The target is a putative response regulator receiver protein from Megalodesulfovibrio gigas.

Target sequence: MTSTILVATSRLPDLAEFLQGLGSSGKALRHVESGAAALAVAADTPPQLIVFDHVLPDGNPLEFAGKLLQINALINAAVMDPRDEEAFHEASEGLGLLGHLPLQPDEADGRALVARLAQVLGE

Starting minibinder sequence: SREEIKEMIIQLARRLMHALNKVIDEMEANPTPELERLLEEARELLRMLKEAYDEFKEGGDLEEARKKLIEIGERLQKVQKALQ

Predicted structure:
């Protein structure tokens, strides 16, 4: 497992503040533009965290989070999703997600997610 | 905090349970002699997971639980890779 955070999104320029927050981890940041590309990276060079944008060109972010478990259950995942916490919890039950992000996460959201990742990793 | 570590253990156990149940279900649906050792390993990992989670729920050592779940995950990843 590599000290990397992978961001799966087709709108990377819109996420600059969030990426600044993720950068506080000191981990390498990688980007892919699709869910399928994220799963390929997970299989080849497993990151510690994958963040799935709510809109991906090739499918549903929660479906990709489930497929990720079939590749490597030790990889953490977070999803950008507009549902409130109760509805999101019901939709994502059993996927063991690290985080639920708003559609336009900011720097504080990125820092909070990294803090949770550090706890999970025992860092 | 202790509560954050406990939540991490719960979420990791959920991911492992989900993945193990799926792998076992798939192999049991299409049993072949070639899969026999992989299926036995997956069943052993599920047993280990349930035992580790029960110990955790009963107030067991959090770092020990975390290490056991990580070991289970590493072994499961090998099973999953063999099934690709």
């Amino acid at each position: 497992m590599t000290s990397t955070i992978l961001v799966a999104t087709s709108r990377l320029p819109d996420l600059a503040e969030f990426l600044q927050g993720l950068g506080s981890s000191g981990k390498a940041l990688r980007h892919v533009e699709s869910g399928a590309a994220a799963l390929a990276v997970a299989a080849d060079t497993p990151p510690q965290l994958i963040v799935f944008d709510h809109v991906l060109p090739d499918g549903n972010p929660l479906e990709f989070a489930g497929k990720l478990l079939q590749i490597n259950a030790l990889i953490n995942a977070a999803v950008m999703d507009p549902r409130d916490e109760e509805a999101f919890h019901e939709a994502s039950e059993g996927l063991g997600l690290l985080g639920h992000l708003p559609l336009q996460p900011d720097e504080a959201d990125g820092r909070a997610l990294v803090a949770r990742l550090a706890q999970v990793l025992g860092e | 905090s202790r509560e954050e570590i406990k939540e991490m253990i719960i979420q990791l156990a959920r991911r492992l349970m989900h993945a193990l149940n799926k792998v076992i279900d798939e192999m049991e649906a299409n049993p072949t002699p070639e899969l026999e050792r992989l299926l036995e390993e997956a069943r052993e990992l599920l047993r280990m997971l349930k035992e580790a989670y029960d110990e955790f729920k009963e107030g067991g050592d959090l770092e020990e639980a975390r290490k056991k779940l990580i070991e289970i995950g590493e072994r499961l990843q090998k099973v999953q890779k063999a099934l690709q």

All structures here are computed, and the effects on binding are estimates drawn from them that no experiment has checked.

## Tyrosine at 11

The starting design is our first template, the design each mutant is built on and compared with. Its Q11, in helix 1, rests against the target's loop residue G96. What does Q11->Y do?

The mutant is predicted to bind much worse. The tyrosine hydrogen-bonds to target N76 and the G96 backbone, and reaches L97, L98 and V120. But the binder's R15 loses its bond to N76 and its packing on target L95 and G96, so the ring probably gains its contacts at a neighbor's expense.

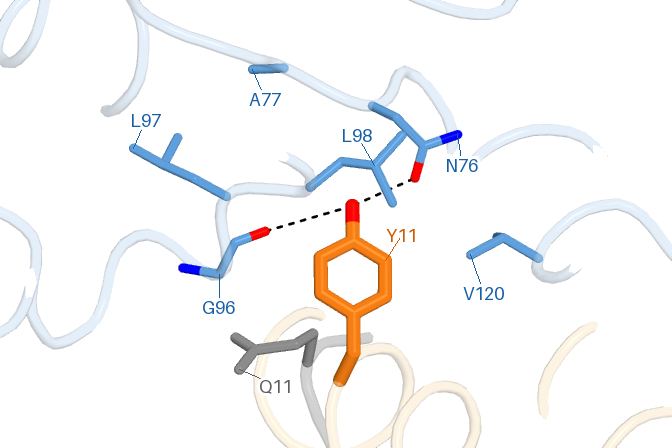
Q11->Y near target N76, G96, L97, L98 and V120, with the old side chain in gray, the new one in orange and target residues in blue. Throughout, dashed lines are the polar contacts of just the one model drawn; only those that persist from model to model count as bonds in the text.

## Lysine at 2

The binder's R2, at the start of helix 1, has no lasting contact with the target. Does R2->K matter?

The score is about level, and the template stays. Lysine keeps the charge and is just as uninvolved with the target.

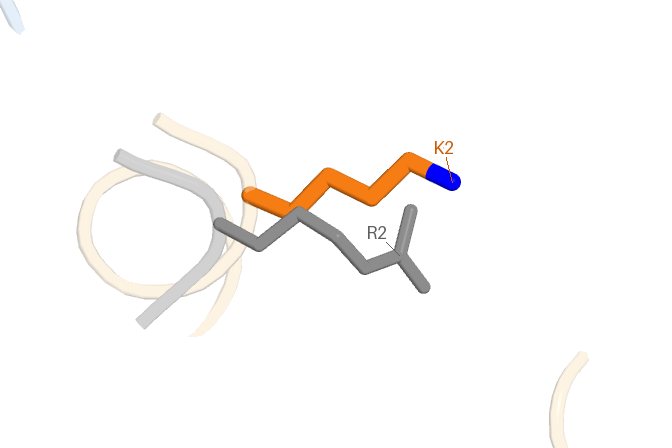
R2->K, with no target residue near enough to draw.

## Positions 4, 16 and 66

In helix 1 of the binder, E4 lies against target Q119 and L16 grazes A73. In helix 3, R66 hydrogen-bonds to the backbone of target L121. How does E4->A/L16->F/R66->E fare?

The modelled interface deteriorates sharply. F16 settles on target A73 and L74, but A4 loses touch and E66 only brushes Q119. Glutamate cannot donate a hydrogen bond as arginine does, which may contribute, although no single mutation can be blamed.

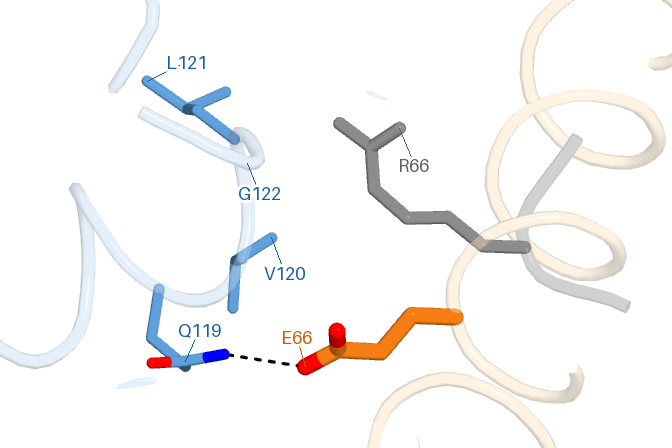
R66->E near target Q119, V120, L121 and G122.

## Tyrosine at 73

The binder's G73, in helix 3, makes faint contact with the target's loop residue L74. What follows from G73->Y?

The mutant is far inferior by the score, and no reliable bound arrangement emerges. Glycine may be what lets this helix approach the loop, leaving no space for a ring.

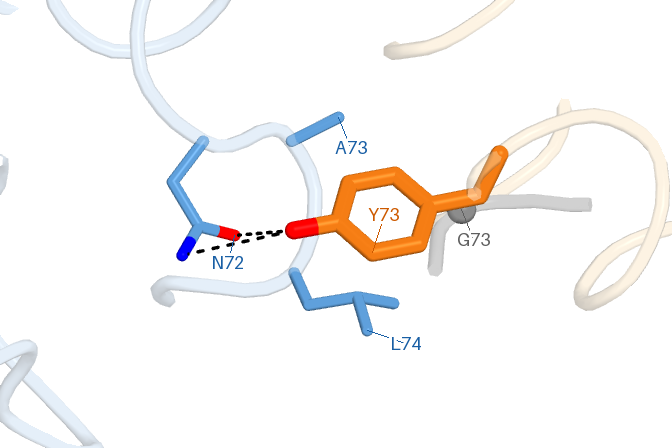
G73->Y beside target N72, A73 and L74.

## Valine at 22

The binder's K22, in helix 1, leans on target Q70. What happens with K22->V?

Predicted binding is essentially unchanged, and the mutation is not kept. Valine leans on Q70 too, suggesting that this contact needs neither length nor charge.

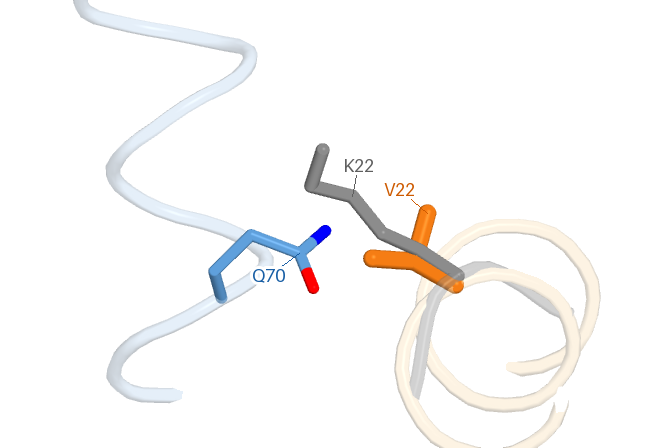
K22->V beside target Q70.

## Glycine at 14

The binder's R14 just reaches the target's loop at G94. What if R14->G removes the side chain?

The modelled interface holds steady, so the template stands. The faint contact persists, and the binder's Q11 adds a hydrogen bond to the target's L97 backbone. The arginine seems to contribute little.

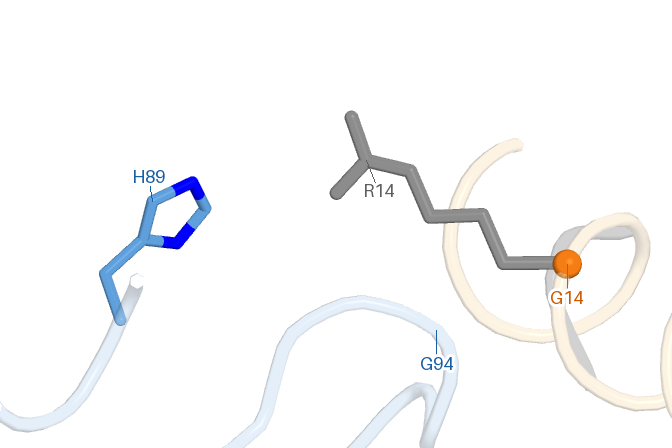
R14->G near target H89 and G94.

## Glutamate at 73

Return to the binder's G73, grazing target L74. How does a flexible, charged side chain do, as in G73->E?

This mutant is predicted to bind far worse, again without a dependable pose. With two such different residues giving the same result, lack of room is the simplest inference.

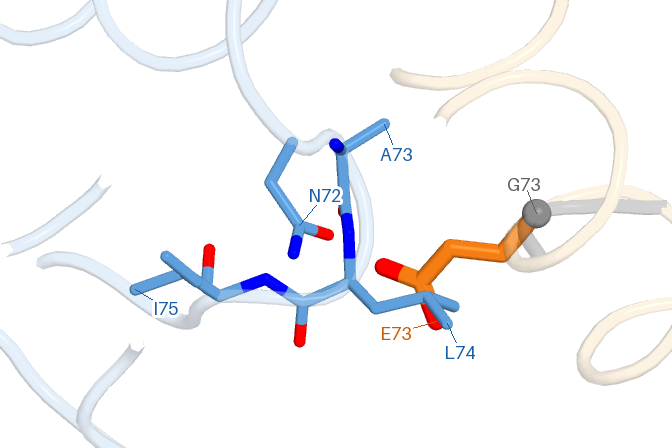
G73->E, laid onto the template's pose, near target N72, A73, L74 and I75.

## Glutamate at 77

The binder's Q77, in helix 3, sits against the target's loop residue N72. What does Q77->E change?

The score hardly moves, and we keep the template. Glutamate preserves the packing and adds a hydrogen bond to N72. That may bring little because an exposed polar group gives up bonds to water to make a new one.

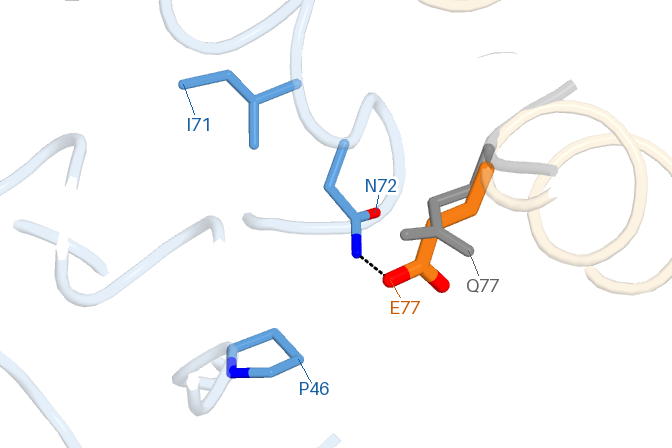
Q77->E near target P46, I71 and N72.

## Positions 12, 15 and 70

The binder's R15 packs against target L69, L95 and G96, and hydrogen-bonds to N76 and the backbones of A73 and G96. Binder L12 and I70 lightly touch target L74, and L12 also A73. What comes of L12->S/R15->W/I70->Q?

Predicted binding is much worse, and the complex cannot be placed with confidence. Tryptophan is unlikely to reproduce arginine's hydrogen bonds, and two hydrophobic residues have turned polar. Any of these changes could be responsible.

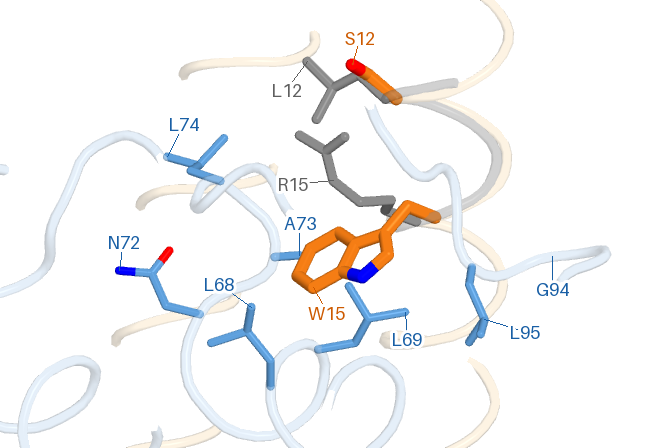
R15->W and L12->S, laid onto the template's pose, near target L69, A73, L74 and L95.

## Positions 14, 66 and 77

The binder's R14 brushes target G94, R66 bonds to the L121 backbone, and Q77 rests on N72. Where does R14->Y/R66->I/Q77->T leave us?

The mutant is greatly inferior by the score. Y14 packs against target G94 and T77 hydrogen-bonds to N72, while I66 only grazes V120. Losing R66's backbone bond is a plausible cause, shared with the R66->E mutant, but neither isolates it.

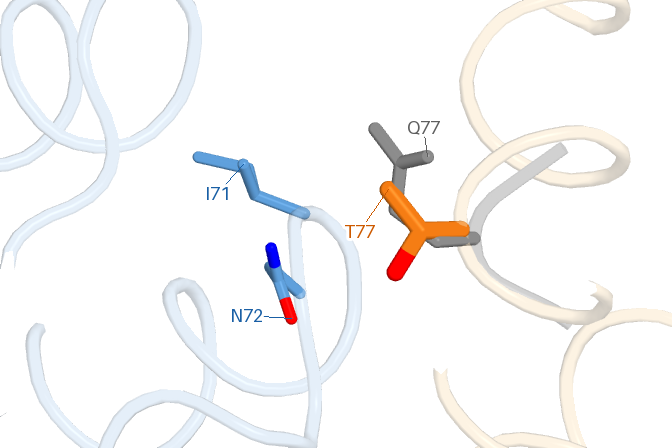
Q77->T beside target I71 and N72.

## Tyrosine at 18

The binder's H18, in helix 1, lies against L69 in a target helix. What does H18->Y bring?

The modelled interface improves, and this mutant becomes the template. Tyrosine keeps the L69 contact and extends to target G66 and L95. Its larger ring probably covers this mostly nonpolar patch more fully, bridging the helix and a neighboring loop.

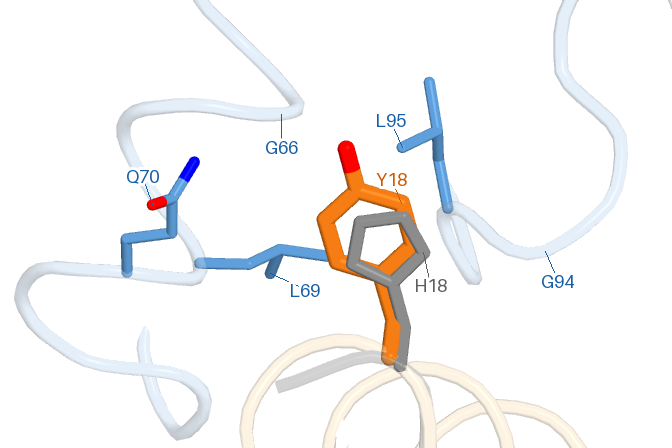
H18->Y near target G66, L69, Q70 and L95.

## Lysine at 15

The binder's R15 still packs against target L69, L95 and G96, bonding to A73, G96 and N76. What is the effect of R15->K?

The mutant is predicted to bind worse than the Y18 template. Lysine retains the packing, but of the hydrogen bonds only that to A73 remains, and binder Y18 slips off target G66 and L95. In these surroundings, arginine's branched tip seems to position the helix better.

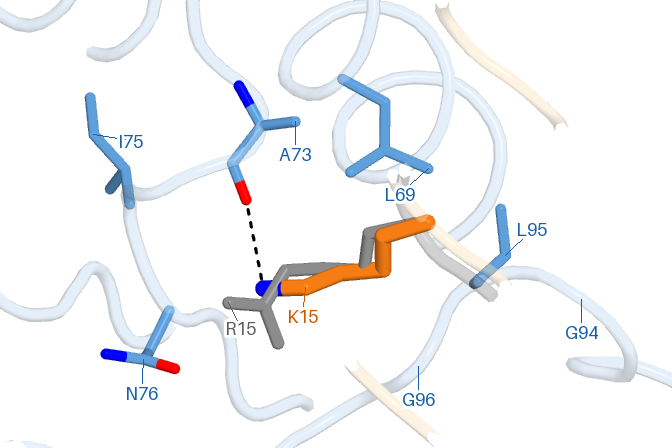
R15->K near target L69, A73, N76, L95 and G96.

## Isoleucine at 12

The binder's L12 makes slight contact with target A73 and L74. Does L12->I make a difference?

It is inferior by the score. Isoleucine packs against target V120 instead, while binder E4 loses target Q119 and Y18 loses G66. Branching closer to the backbone may shift how helix 1 sits.

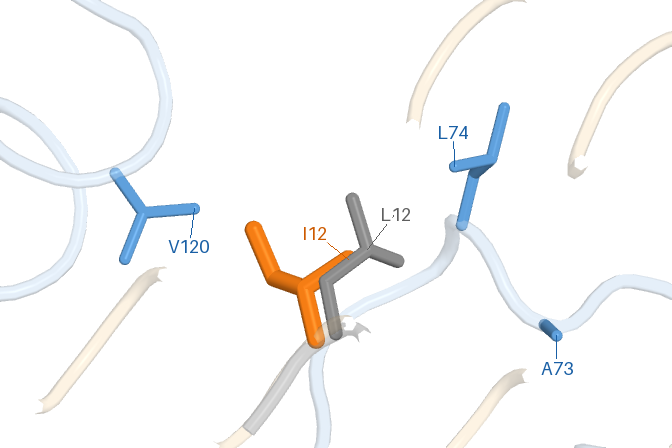
L12->I near target A73, L74 and V120.

## Asparagine at 14

The binder's R14 remains in marginal contact with target G94. What about R14->N?

Predicted binding stays about the same, as does the template. Asparagine sits more closely against G94, but together with the glycine result this suggests a tolerant position.

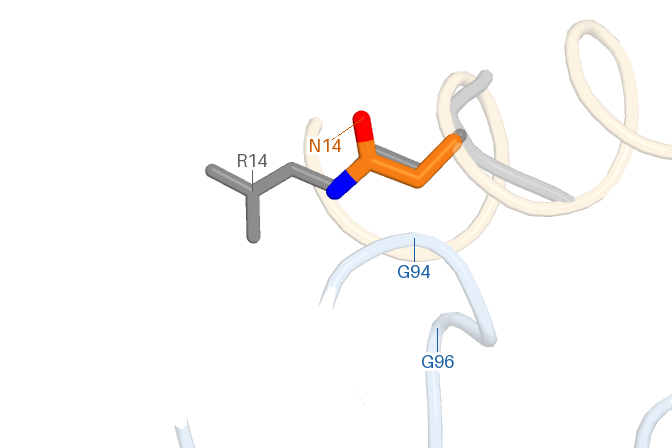
R14->N near target G94 and G96.

## Glutamine at 16

The binder's L16 only skims target A73. How does the modelled interface respond to L16->Q?

It deteriorates greatly. Glutamine grazes target L74, and binder E4 and Y18 lose target Q119 and G66, respectively. The leucine's slight contact does not explain so large an effect. It may support the binder's own helix packing, or provide a nonpolar surface beside the target's loop.

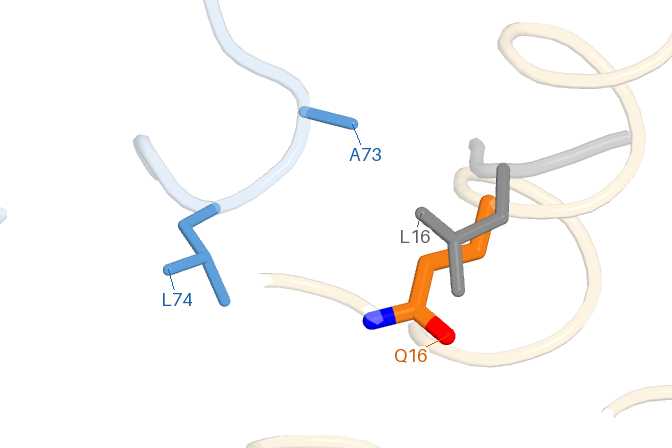
L16->Q beside target A73 and L74.

## Positions 4, 22 and 74

The binder's E4 now both packs against and hydrogen-bonds to target Q119. Binder K22 rests on target Q70, and binder E74 brushes target L74. What is the result of E4->R/K22->R/E74->L?

The mutant is predicted to bind worse. R4 keeps the Q119 contacts but brings a positive charge close to target R116. R22 hardly reaches Q70, while the new leucine packs against target L74. Repulsion is a reasonable suspect, though the three effects cannot be separated.

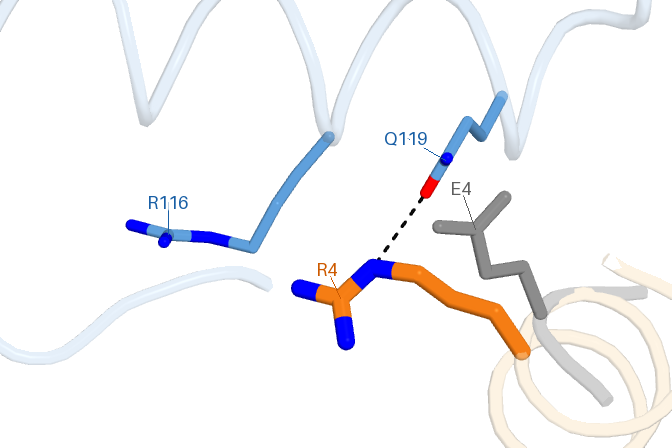
E4->R near target R116 and Q119.

## Positions 15, 19 and 22

Along the binder's helix 1, R15 bonds to target A73, N76 and G96, A19 packs against L69, and K22 meets Q70. What do we get from R15->K/A19->G/K22->A?

The mutant is superior by the score and becomes the template. K15 packs against target L69 and hydrogen-bonds to the backbones of A73 and L74, while G19 and A22 make only light contact. Binder L16 now packs against target A73 and Q77 bonds to N72, although E4 loses Q119 and R66 loses its L121 bond.

Since R15->K alone was inferior, its effect evidently depends on its neighbors. Smaller residues at 19 and 22 may let the helix settle in a way that suits lysine, but the credit belongs to the combination.

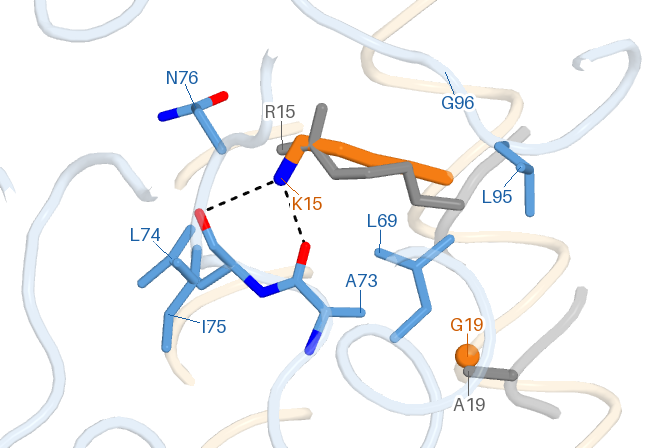
R15->K and A19->G near target L69, A73, L74 and N76.

## Positions 11, 27 and 70

The binder's Q11 rests on target G96, I70 grazes target L74 and V120, and M27 has no stable target contact. How does Q11->I/M27->I/I70->L compare?

The modelled interface deteriorates. I11 only brushes G96 and nearby target residues, and neither I27 nor L70 holds a contact. Binder E7 gains a salt bridge to target R116, but L16 loses its packing on A73 and R66 its bond to the V120 backbone. These losses may outweigh the gain, with no one mutation clearly responsible.

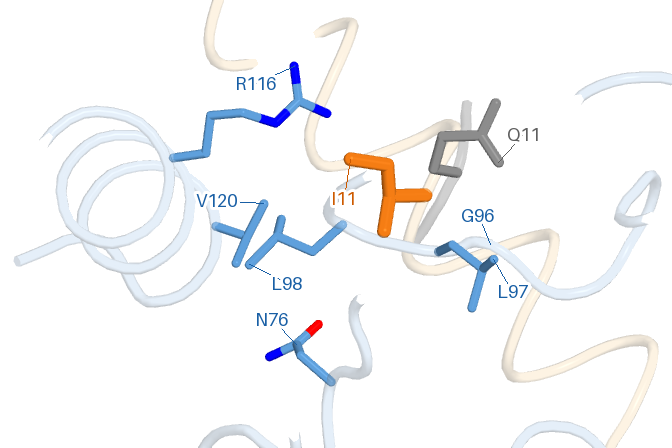
Q11->I near target N76, G96, L98, R116 and V120.

## What the predictions favor

The best design carries R15->K/H18->Y/A19->G/K22->A. It is predicted to bind better than the start, with a confidently modelled interface.

Final sequence: SREEIKEMIIQLARKLMYGLNAVIDEMEANPTPELERLLEEARELLRMLKEAYDEFKEGGDLEEARKKLIEIGERLQKVQKALQ

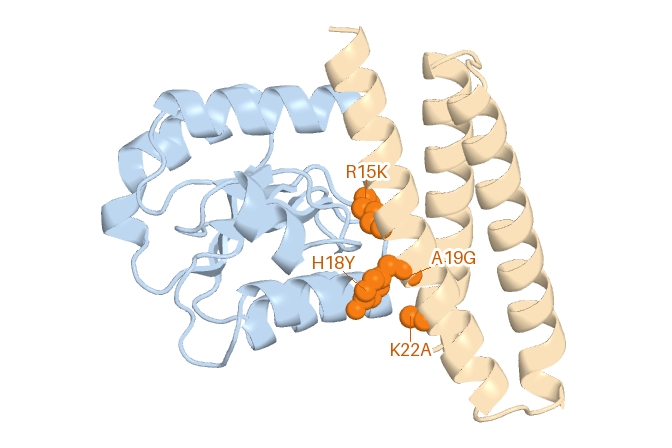
The final complex, with the target in pale blue, the binder in pale orange and side chains that differ from the start as orange spheres.

On the binder's helix 1, the predictions favor tyrosine at 18, covering target G66, L69 and L95, and a positively charged hydrogen-bond donor at 15, facing the backbone around target A73. Arginine is preferred there beside A19 and K22, whereas the best design pairs lysine with G19 and A22. Leucine is favored at 12 and 16, and glutamine over tyrosine at 11. Binder I5 and M8 supply nonpolar packing against target Q119, with M8 also on V120.

On helix 3, the best design bonds to the target's backbone through R66 at V120, Q80 at L69, Q70 and A73, and K81 at A43, while Q77 pairs with target N72. Binder positions 2, 14, 22 and 77 tolerate the single mutations tried.

The predictions argue against bulky or charged replacements for binder G73, a polar residue at 16, and extra contacts that disturb position 15. More tentatively, they discourage removing R66 or placing a positive charge near target R116.